Nanobody edits against acylphosphatase

Target, acylphosphatase: MKSCVHVIITGRVQGVWFRASTKQKAKQLKLDGWVRNNPDGNVEAVFEGDESLIKEMLKWCHSGPPLAKVTNVEVNYEEPSNGFDGFFIK

Starting nanobody, numbered sequentially like the target: QVQLVESGGGLVQAGGSLRLSCAASGRTSRLLAMGWFRQAPGKEREFVAAINLVIDSTYYADSVKGRFTISRDNAKNTVYLQMNSLKPEDTAVYYCAAGRHLRPLTGPEDYDYWGQGTQVTVSS

Modelled complex:
């Protein structure tokens, strides 16, 4: 079952290798999409793929890499685009 | 496409306990949060407790912290509200809510589905 989620990650999440770690984890879970740093200090991502693997990805996002201090993860389901080929840092 | 059914309400003496249950059925696979709200006569619906279903983290209104506990059944789409040390001020209709999104979880607008409510009456 294919799903797509849009995620905003808040906290001490920039400058801690969050984007690189997110790409690594998403590839391990065979998820497509992207991750970026936003100007407001948050990390924004889109994950598309198998719904059960998206839930594992969402669980990981609540912790992030070791140096991160995640205080909030906002999640919204979206319609799958089927337009992603791989996972990228934007 | 998600139905929520509350149970466990009733009449109880001050200082007593009740456990509310909320069973979710239907298309539950995308639920990310569940929670409890309450509404006393003449008052607005207020937040009581919520659980983030991804990591099982819990959140409580200040008025119920230390007295109420939200939990869930790992094998079922059921959440519980254990209410201890009940006060007459806890008298209200208690509503279960569920959402397909993770947001602050304390506002009614953060939830997509609602039960019909169960009455809790705490006598002095």
């Amino acid at each position: 079952m294919k799903s797509c989620v849009h995620v905003i990650i808040t906290g001490r999440v920039q400058g801690v290798w969050f984007r690189a770690s997110t790409k690594q984890k998403a590839k391990q879970l065979k998820l497509d999409g992207w991750v970026r740093n936003n100007p407001d200090g948050n990390v924004e991502a889109v994950f598309e793929g198998d719904e059960s693997l998206i839930k594992e990805m969402l669980k990981w996002c609540h912790s992030g890499p070791p140096l991160a201090k995640v205080t909030n993860v906002e999640v919204n389901y979206e319609e799958p685009s089927n337009g992603f080929d791989g996972f990228f840092i934007k | 496409q998600v139905q929520l059914v509350e149970s466990g309400g009733g009449l109880v003496q001050a200082g007593g306990s009740l456990r509310l249950s909320c069973a979710a059925s239907g298309r539950t696979s995308r639920l990310l949060a569940m929670g409890w709200f309450r509404q006393a006569p003449g008052k607005e619906r207020e937040f009581v407790a919520a659980i983030n279903l991804v990591i099982d983290s819990t959140y409580y209104a200040d008025s119920v912290k230390g007295r109420f506990t939200i939990s869930r059944d790992n094998a079922k789409n059921t959440v519980y509200l254990q209410m201890n040390s009940l006060k007459p001020e806890d008298t209200a209709v208690y509503y279960c809510a569920a959402g397909r999104h993770l947001r602050p979880l304390t506002g009614p607008e953060d939830y997509d589905y609602w039960g019909q409510g169960t009455q809790v009456t705490v006598s002095s």

The structures and binding effects described here may be plausible, but all were computed and none was measured.

The first design introduced Arg100Asp and His101Gln in the nanobody's third binding loop, CDR3, and was more likely to bind, by the model. His101 had rested against target Asn76 and hydrogen-bonded to it, whereas Gln101 only grazed Val75 and Asn76. Asp100, like the arginine before it, just brushed target Tyr77. These thinner contacts did not explain the gain, but both edits were kept in the working design, the running best on which each new design was built.

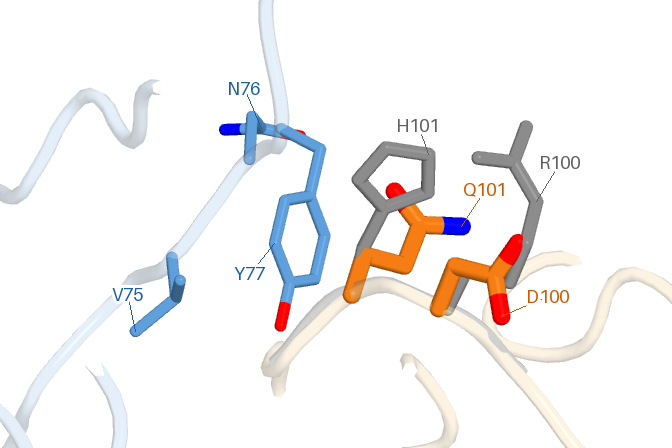
His101Gln and Arg100Asp near target Val75, Asn76 and Tyr77, with old side chains gray, new ones orange and target residues blue. In every panel, a dashed line is a polar contact in that particular model; the discussion ignores those that don't recur across predictions.

Gly99Ala and Asp110Asn, also in CDR3, brought a further predicted gain. Neither position made steady contact with the target before or after. Alanine restricts a backbone more than glycine and asparagine removes a charge, so the effect may have come through the loop's shape or electrostatics. Both edits were carried forward.

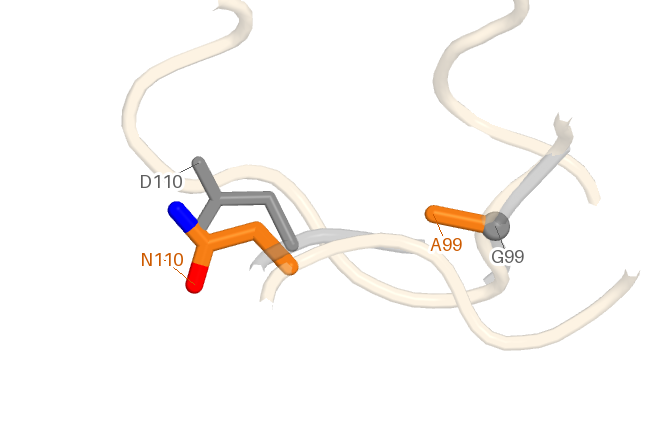
Gly99Ala and Asp110Asn, with no target residue close enough to draw.

With Val54Ile in CDR2 and Gln101Thr in CDR3, the predicted chance of binding stayed about level. Val54 had nestled against Leu58, Lys59 and His62 on a target helix, and the slightly longer isoleucine also reached Lys55. Thr101 remained as peripheral as the glutamine. The working design was unchanged.

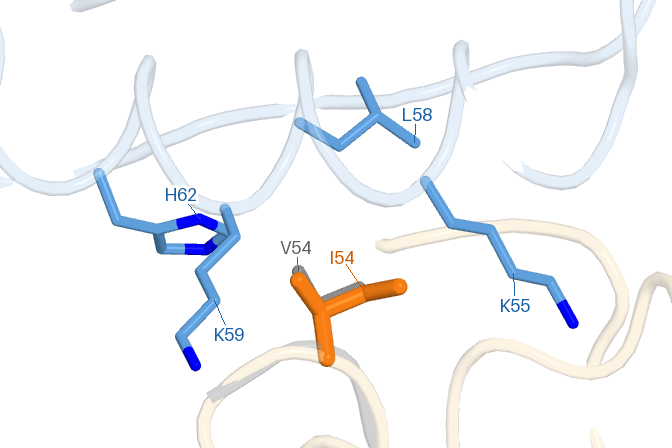
Val54Ile beside target Lys55, Leu58, Lys59 and His62.

The next design combined Arg30Val and Leu32Trp in CDR1 with Val54Glu and Asp100Phe. It was far less likely to bind, by the model, which could not place it reliably on the target. Arg30 had lain against target Tyr77, and Leu32 against Val75 and Tyr77, on a strand. Tryptophan may have been too bulky there, or glutamate too polar beside target Leu58, but no single edit could be blamed.

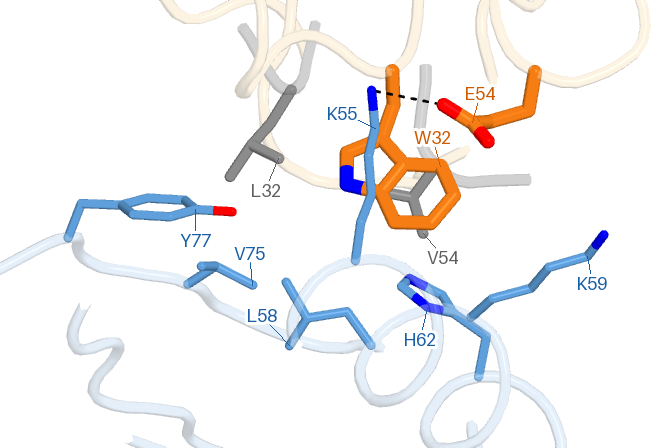
Leu32Trp and Val54Glu among target Lys55, Leu58, Lys59, His62, Val75 and Tyr77.

Arg30Phe, Leu32Trp, Asp100Phe and Gln101Arg together produced a large predicted loss, with no trustworthy binding arrangement. Val54 was intact this time, so its replacement was not needed for such a loss. Tryptophan crowding target Val75 and Tyr77 remained a suspect, although both designs also altered Arg30 and Asp100.

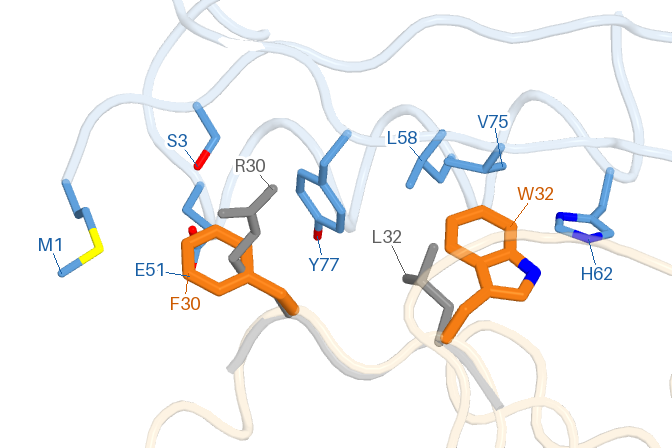
Leu32Trp and Arg30Phe, overlaid on the working design's pose, near target Glu51, Val75 and Tyr77.

Ile55Leu in CDR2 and Leu102Lys in CDR3 made the nanobody much less likely to bind, by the model, and left its position uncertain. Ile55 had leaned on target Lys59 and His62. Leu102 had pressed its side chain against target Val75 while their backbones hydrogen-bonded, as neighboring strands do in a sheet. Putting a charge on that nonpolar contact seemed a likelier cause than exchanging isoleucine for its isomer.

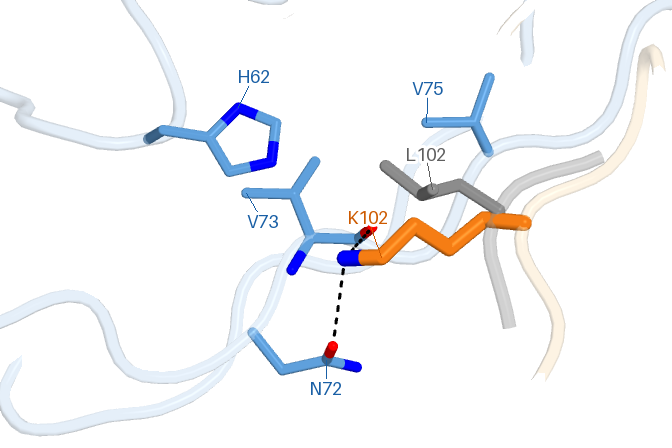
Leu102Lys near target His62, Asn72, Val73 and Val75.

For the CDR2 pair Asn52Arg and Val54Tyr, the predicted loss was large. No dependable complex emerged. Asn52 had hydrogen-bonded to target His62, and Val54 had fitted against the same helix. Both replacements were much larger and may not have fitted where the loop approached so closely.

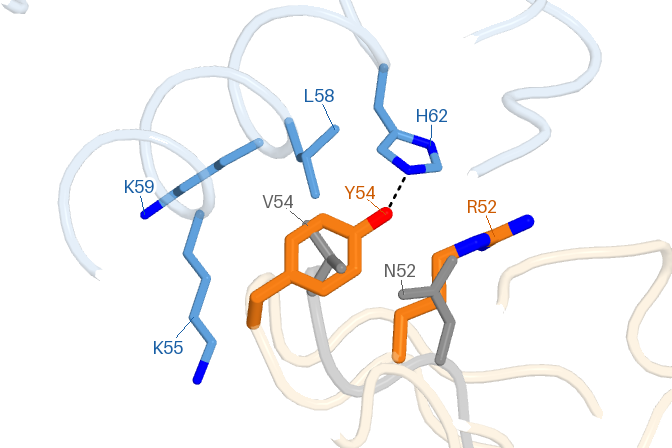
Val54Tyr and Asn52Arg beside target Lys55, Leu58, Lys59 and His62.

Val54Asn with Leu102Ile also gave a large predicted loss and an unresolved placement. Asparagine offered a polar amide where valine had met target Leu58. Isoleucine stayed hydrophobic but branches nearer the backbone than leucine, which might have upset the fit on target Val75. Even edits that roughly preserved size could be costly.

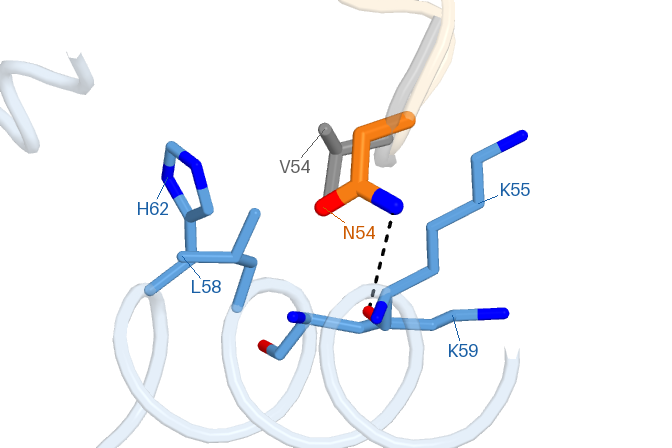
Val54Asn facing target Lys55, Leu58, Lys59 and His62.

A design with Ser29Asn, Leu31Phe and Leu32Met in CDR1, plus Leu102Phe, was far less likely to bind, by the model. Its docking was too uncertain to give new contacts. Ser29 had hydrogen-bonded to target Glu51 and, through backbone, to Lys55, which Leu31 only skimmed. Both leucines on target Val75 were replaced by other hydrophobic residues, hinting that shape mattered there as well as greasiness.

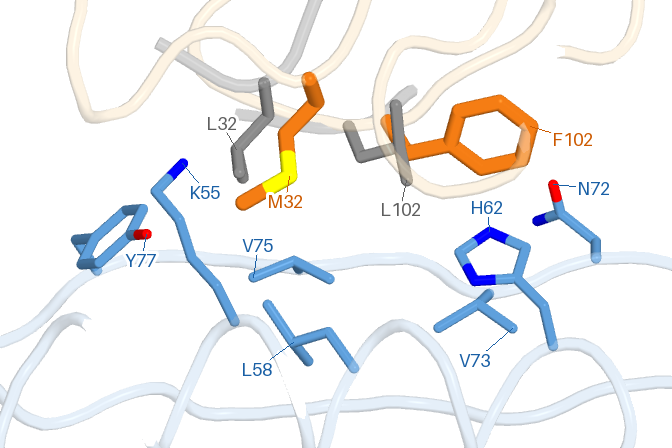
Leu102Phe and Leu32Met near target Leu58, His62, Val73, Val75 and Tyr77.

Ser29Lys and Gln101Ile led to a predicted loss. Lys29 kept the backbone hydrogen bond to target Lys55 but lost the serine's bond to Glu51, and formed no salt bridge despite its positive charge. Ile101 stayed at the fringe, while nanobody Leu32 gained contact with Lys55. The missing Glu51 bond was the most apparent explanation.

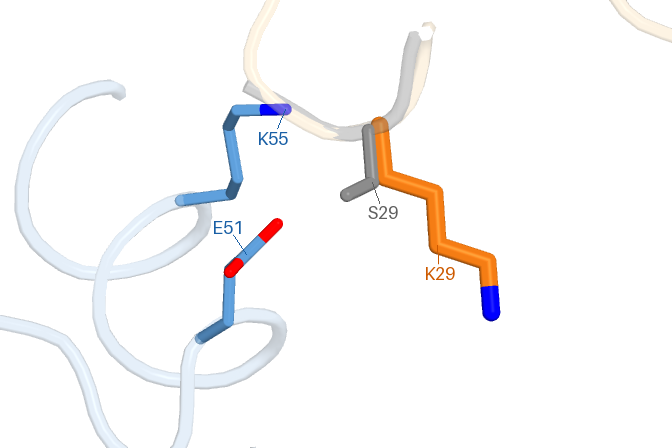
Ser29Lys beside target Glu51 and Lys55.

Pairing Ser29Tyr with Val54Glu caused a steep predicted loss, with no reliable pose. Tyrosine has a hydroxyl, but probably holds it too far out to copy serine's bond to target Glu51. Glutamate might have seemed suited to target Lys55 and Lys59, yet it replaced a nonpolar contact with Leu58, and neither design containing it fared well.

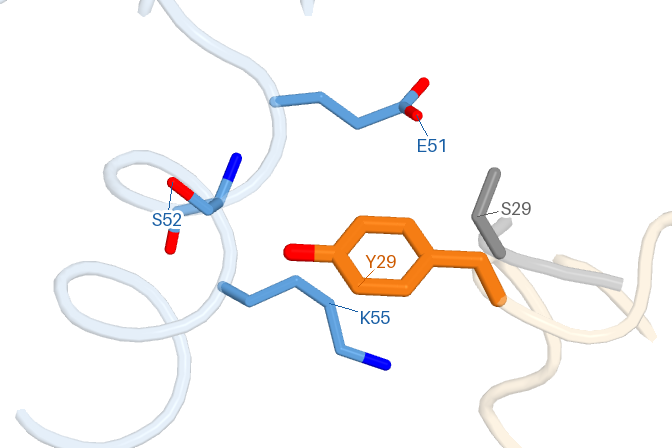
Ser29Tyr near target Glu51, Ser52 and Lys55.

After Ser29Gly and Asp100Gly, the nanobody was less likely to bind, by the model. Gly29, like lysine earlier, kept the backbone bond to target Lys55 and lacked the bond to Glu51. Gly100 still just skirted Tyr77, and nanobody Ile55 lost contact with Lys59. Similar results with a long side chain and with none pointed to serine's hydroxyl, although glycine's flexibility may have contributed.

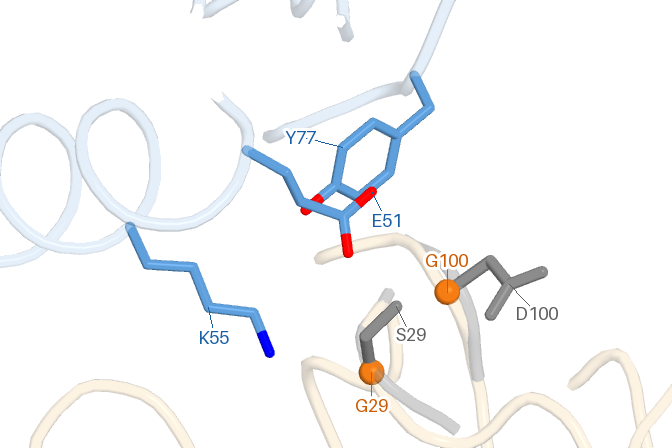
Ser29Gly and Asp100Gly near target Glu51, Lys55 and Tyr77.

A large predicted loss followed Arg30Pro and Leu102Glu, and the model found no convincing placement. Proline removed the long side chain that lay on target Tyr77 and may have distorted CDR1. Glutamate brought a charge to target Val75, close to the like-charged Glu74. Either could have been responsible.

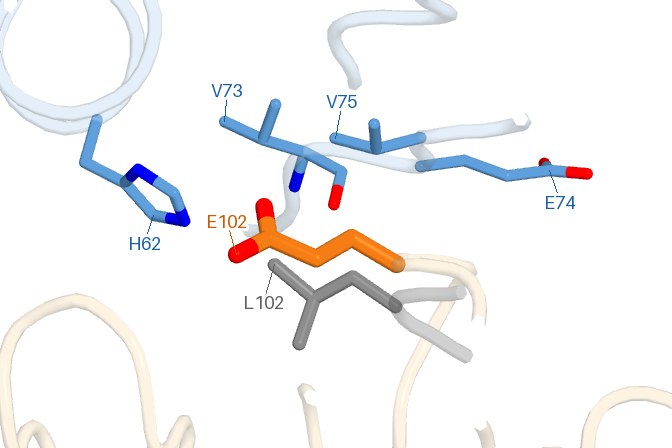
Leu102Glu near target His62, Val73, Glu74 and Val75.

Ser29Met with Leu32Ser was much less likely to bind, by the model, and yielded no credible complex. Methionine had no hydroxyl for target Glu51, and serine was probably too small and polar to cover Val75 and Tyr77. The milder losses with lysine or glycine at position 29 suggested that removing Leu32 added to the damage.

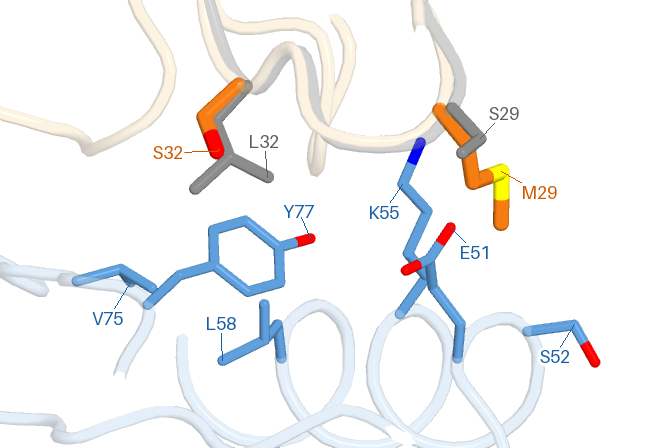
Ser29Met and Leu32Ser, overlaid on the working design's pose, near target Glu51, Lys55, Val75 and Tyr77.

Val54Ile returned alongside the CDR3 edits Pro104Thr, Thr106Ser and Asp112Asn, and the result was a predicted gain. Ile54 met target Leu58, Lys59 and His62, just as valine had, and the three CDR3 positions had no lasting target contact before or after. The contacts did not account for the improvement, and isoleucine's earlier appearance in a neutral design gave no grounds to credit it alone. All four edits entered the working design.

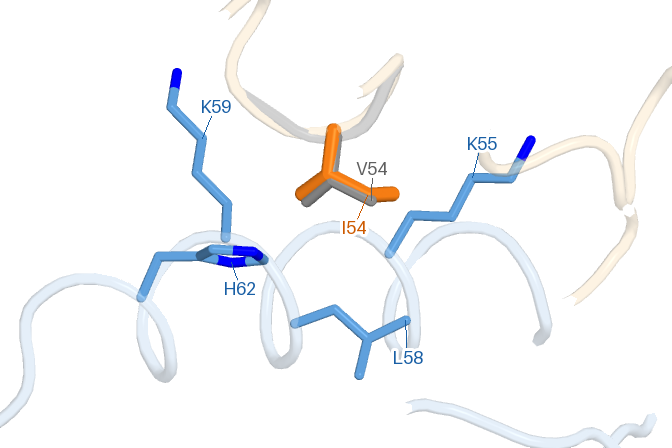
Val54Ile against target Lys55, Leu58, Lys59 and His62.

Arg30Phe and Leu102Tyr made binding far less likely, by the model. Phe30 kept contact with target Tyr77 and added Met1 and Glu51. Tyr102 retained the backbone bond and side-chain contact with Val75 while spreading onto His62 and Val73. However, nanobody Asn52 lost its hydrogen bond to His62, perhaps displaced by the tyrosine ring. Touching more of the target did not make a better design.

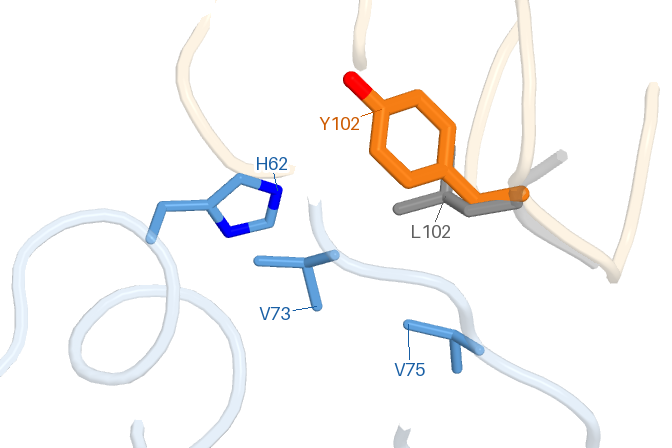
Leu102Tyr beside target His62, Val73 and Val75.

The outcome of Ile55Thr and the CDR3 edit Arg103Ile was a predicted loss. Arg103 had formed a salt bridge with target Glu74, whereas isoleucine could only rest against it. The smaller Thr55 kept target His62 but no longer reached Lys59. Nanobody Ile54 picked up contact with Lys55, apparently too little to compensate.

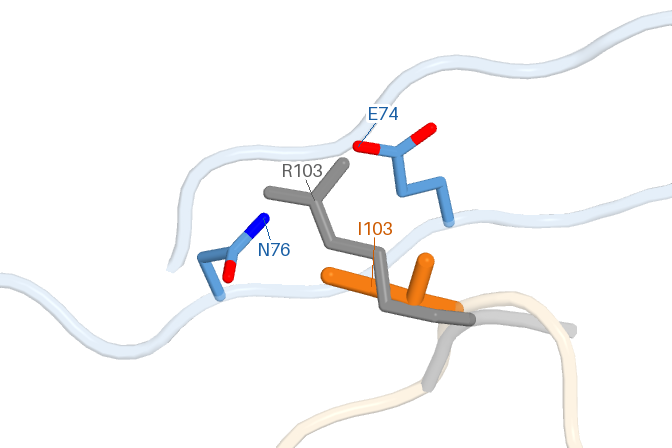
Arg103Ile near target Glu74 and Asn76.

Arg30Met combined with Leu102Lys gave a large predicted loss. Met30 still lay on target Tyr77. Lys102 kept the backbone bond to Val75 and added hydrogen bonds to Asn72 and the backbone of Val73, but gave up leucine's side-chain contact with Val75. As in the earlier lysine design, polar chemistry seemed a poor substitute for that nonpolar fit.

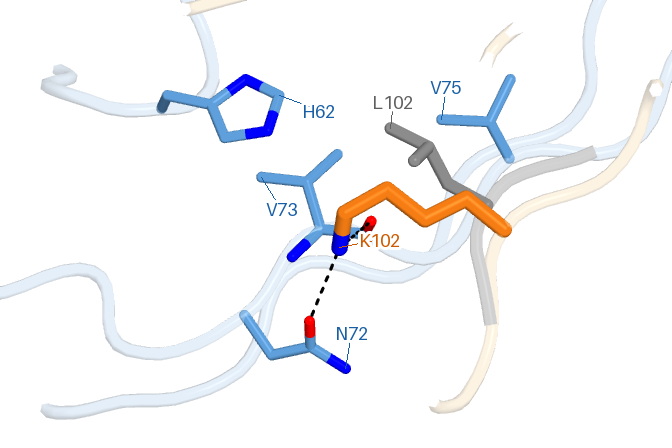
Leu102Lys beside target His62, Asn72, Val73 and Val75.

The best design overall carried Val54Ile, Gly99Ala, Arg100Asp, His101Gln, Pro104Thr, Thr106Ser, Asp110Asn and Asp112Asn. It had a confidently modelled interface and was far more likely to bind than the starting nanobody, by the model.

Its sequence: QVQLVESGGGLVQAGGSLRLSCAASGRTSRLLAMGWFRQAPGKEREFVAAINLIIDSTYYADSVKGRFTISRDNAKNTVYLQMNSLKPEDTAVYYCAAADQLRTLSGPENYNYWGQGTQVTVSS

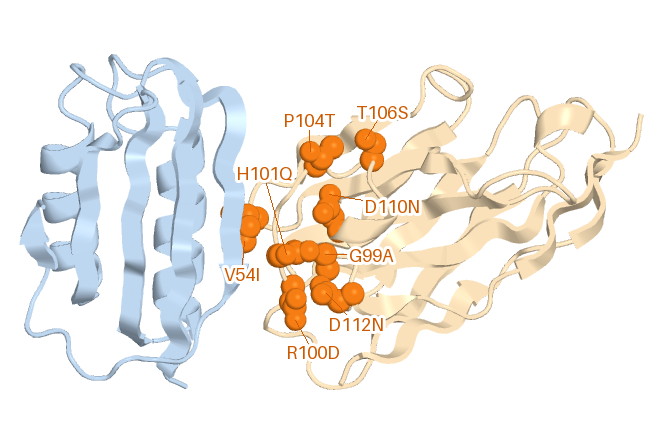
The final complex, with the target pale blue, the nanobody pale orange and side chains that differ from the start as orange spheres.

The predictions favored a binder that spanned the target's helix and strand with closely fitting side chains. On the strand, they favored Leu32 against target Val75 and Tyr77, Leu102 against Val75 with their backbones paired, Arg30 along Tyr77, and Arg103 forming a salt bridge with Glu74. On the helix, they favored the small hydroxyl of Ser29 for target Glu51, the amide of Asn52 for His62, valine or isoleucine at position 54 against Leu58, Lys59 and His62, and Ile55 against Lys59 and His62.

The predicted gains came from designs that preserved this core and mostly altered CDR3 positions with little or no target contact. The predictions argued against aromatic, polar or charged replacements at binder positions 32, 54 and 102, against even hydrophobic substitutes for the two leucines, and against giving up the bonds to target Glu51, His62 and Glu74. Because edits always came in groups, each preference remained an inference from the pattern across designs.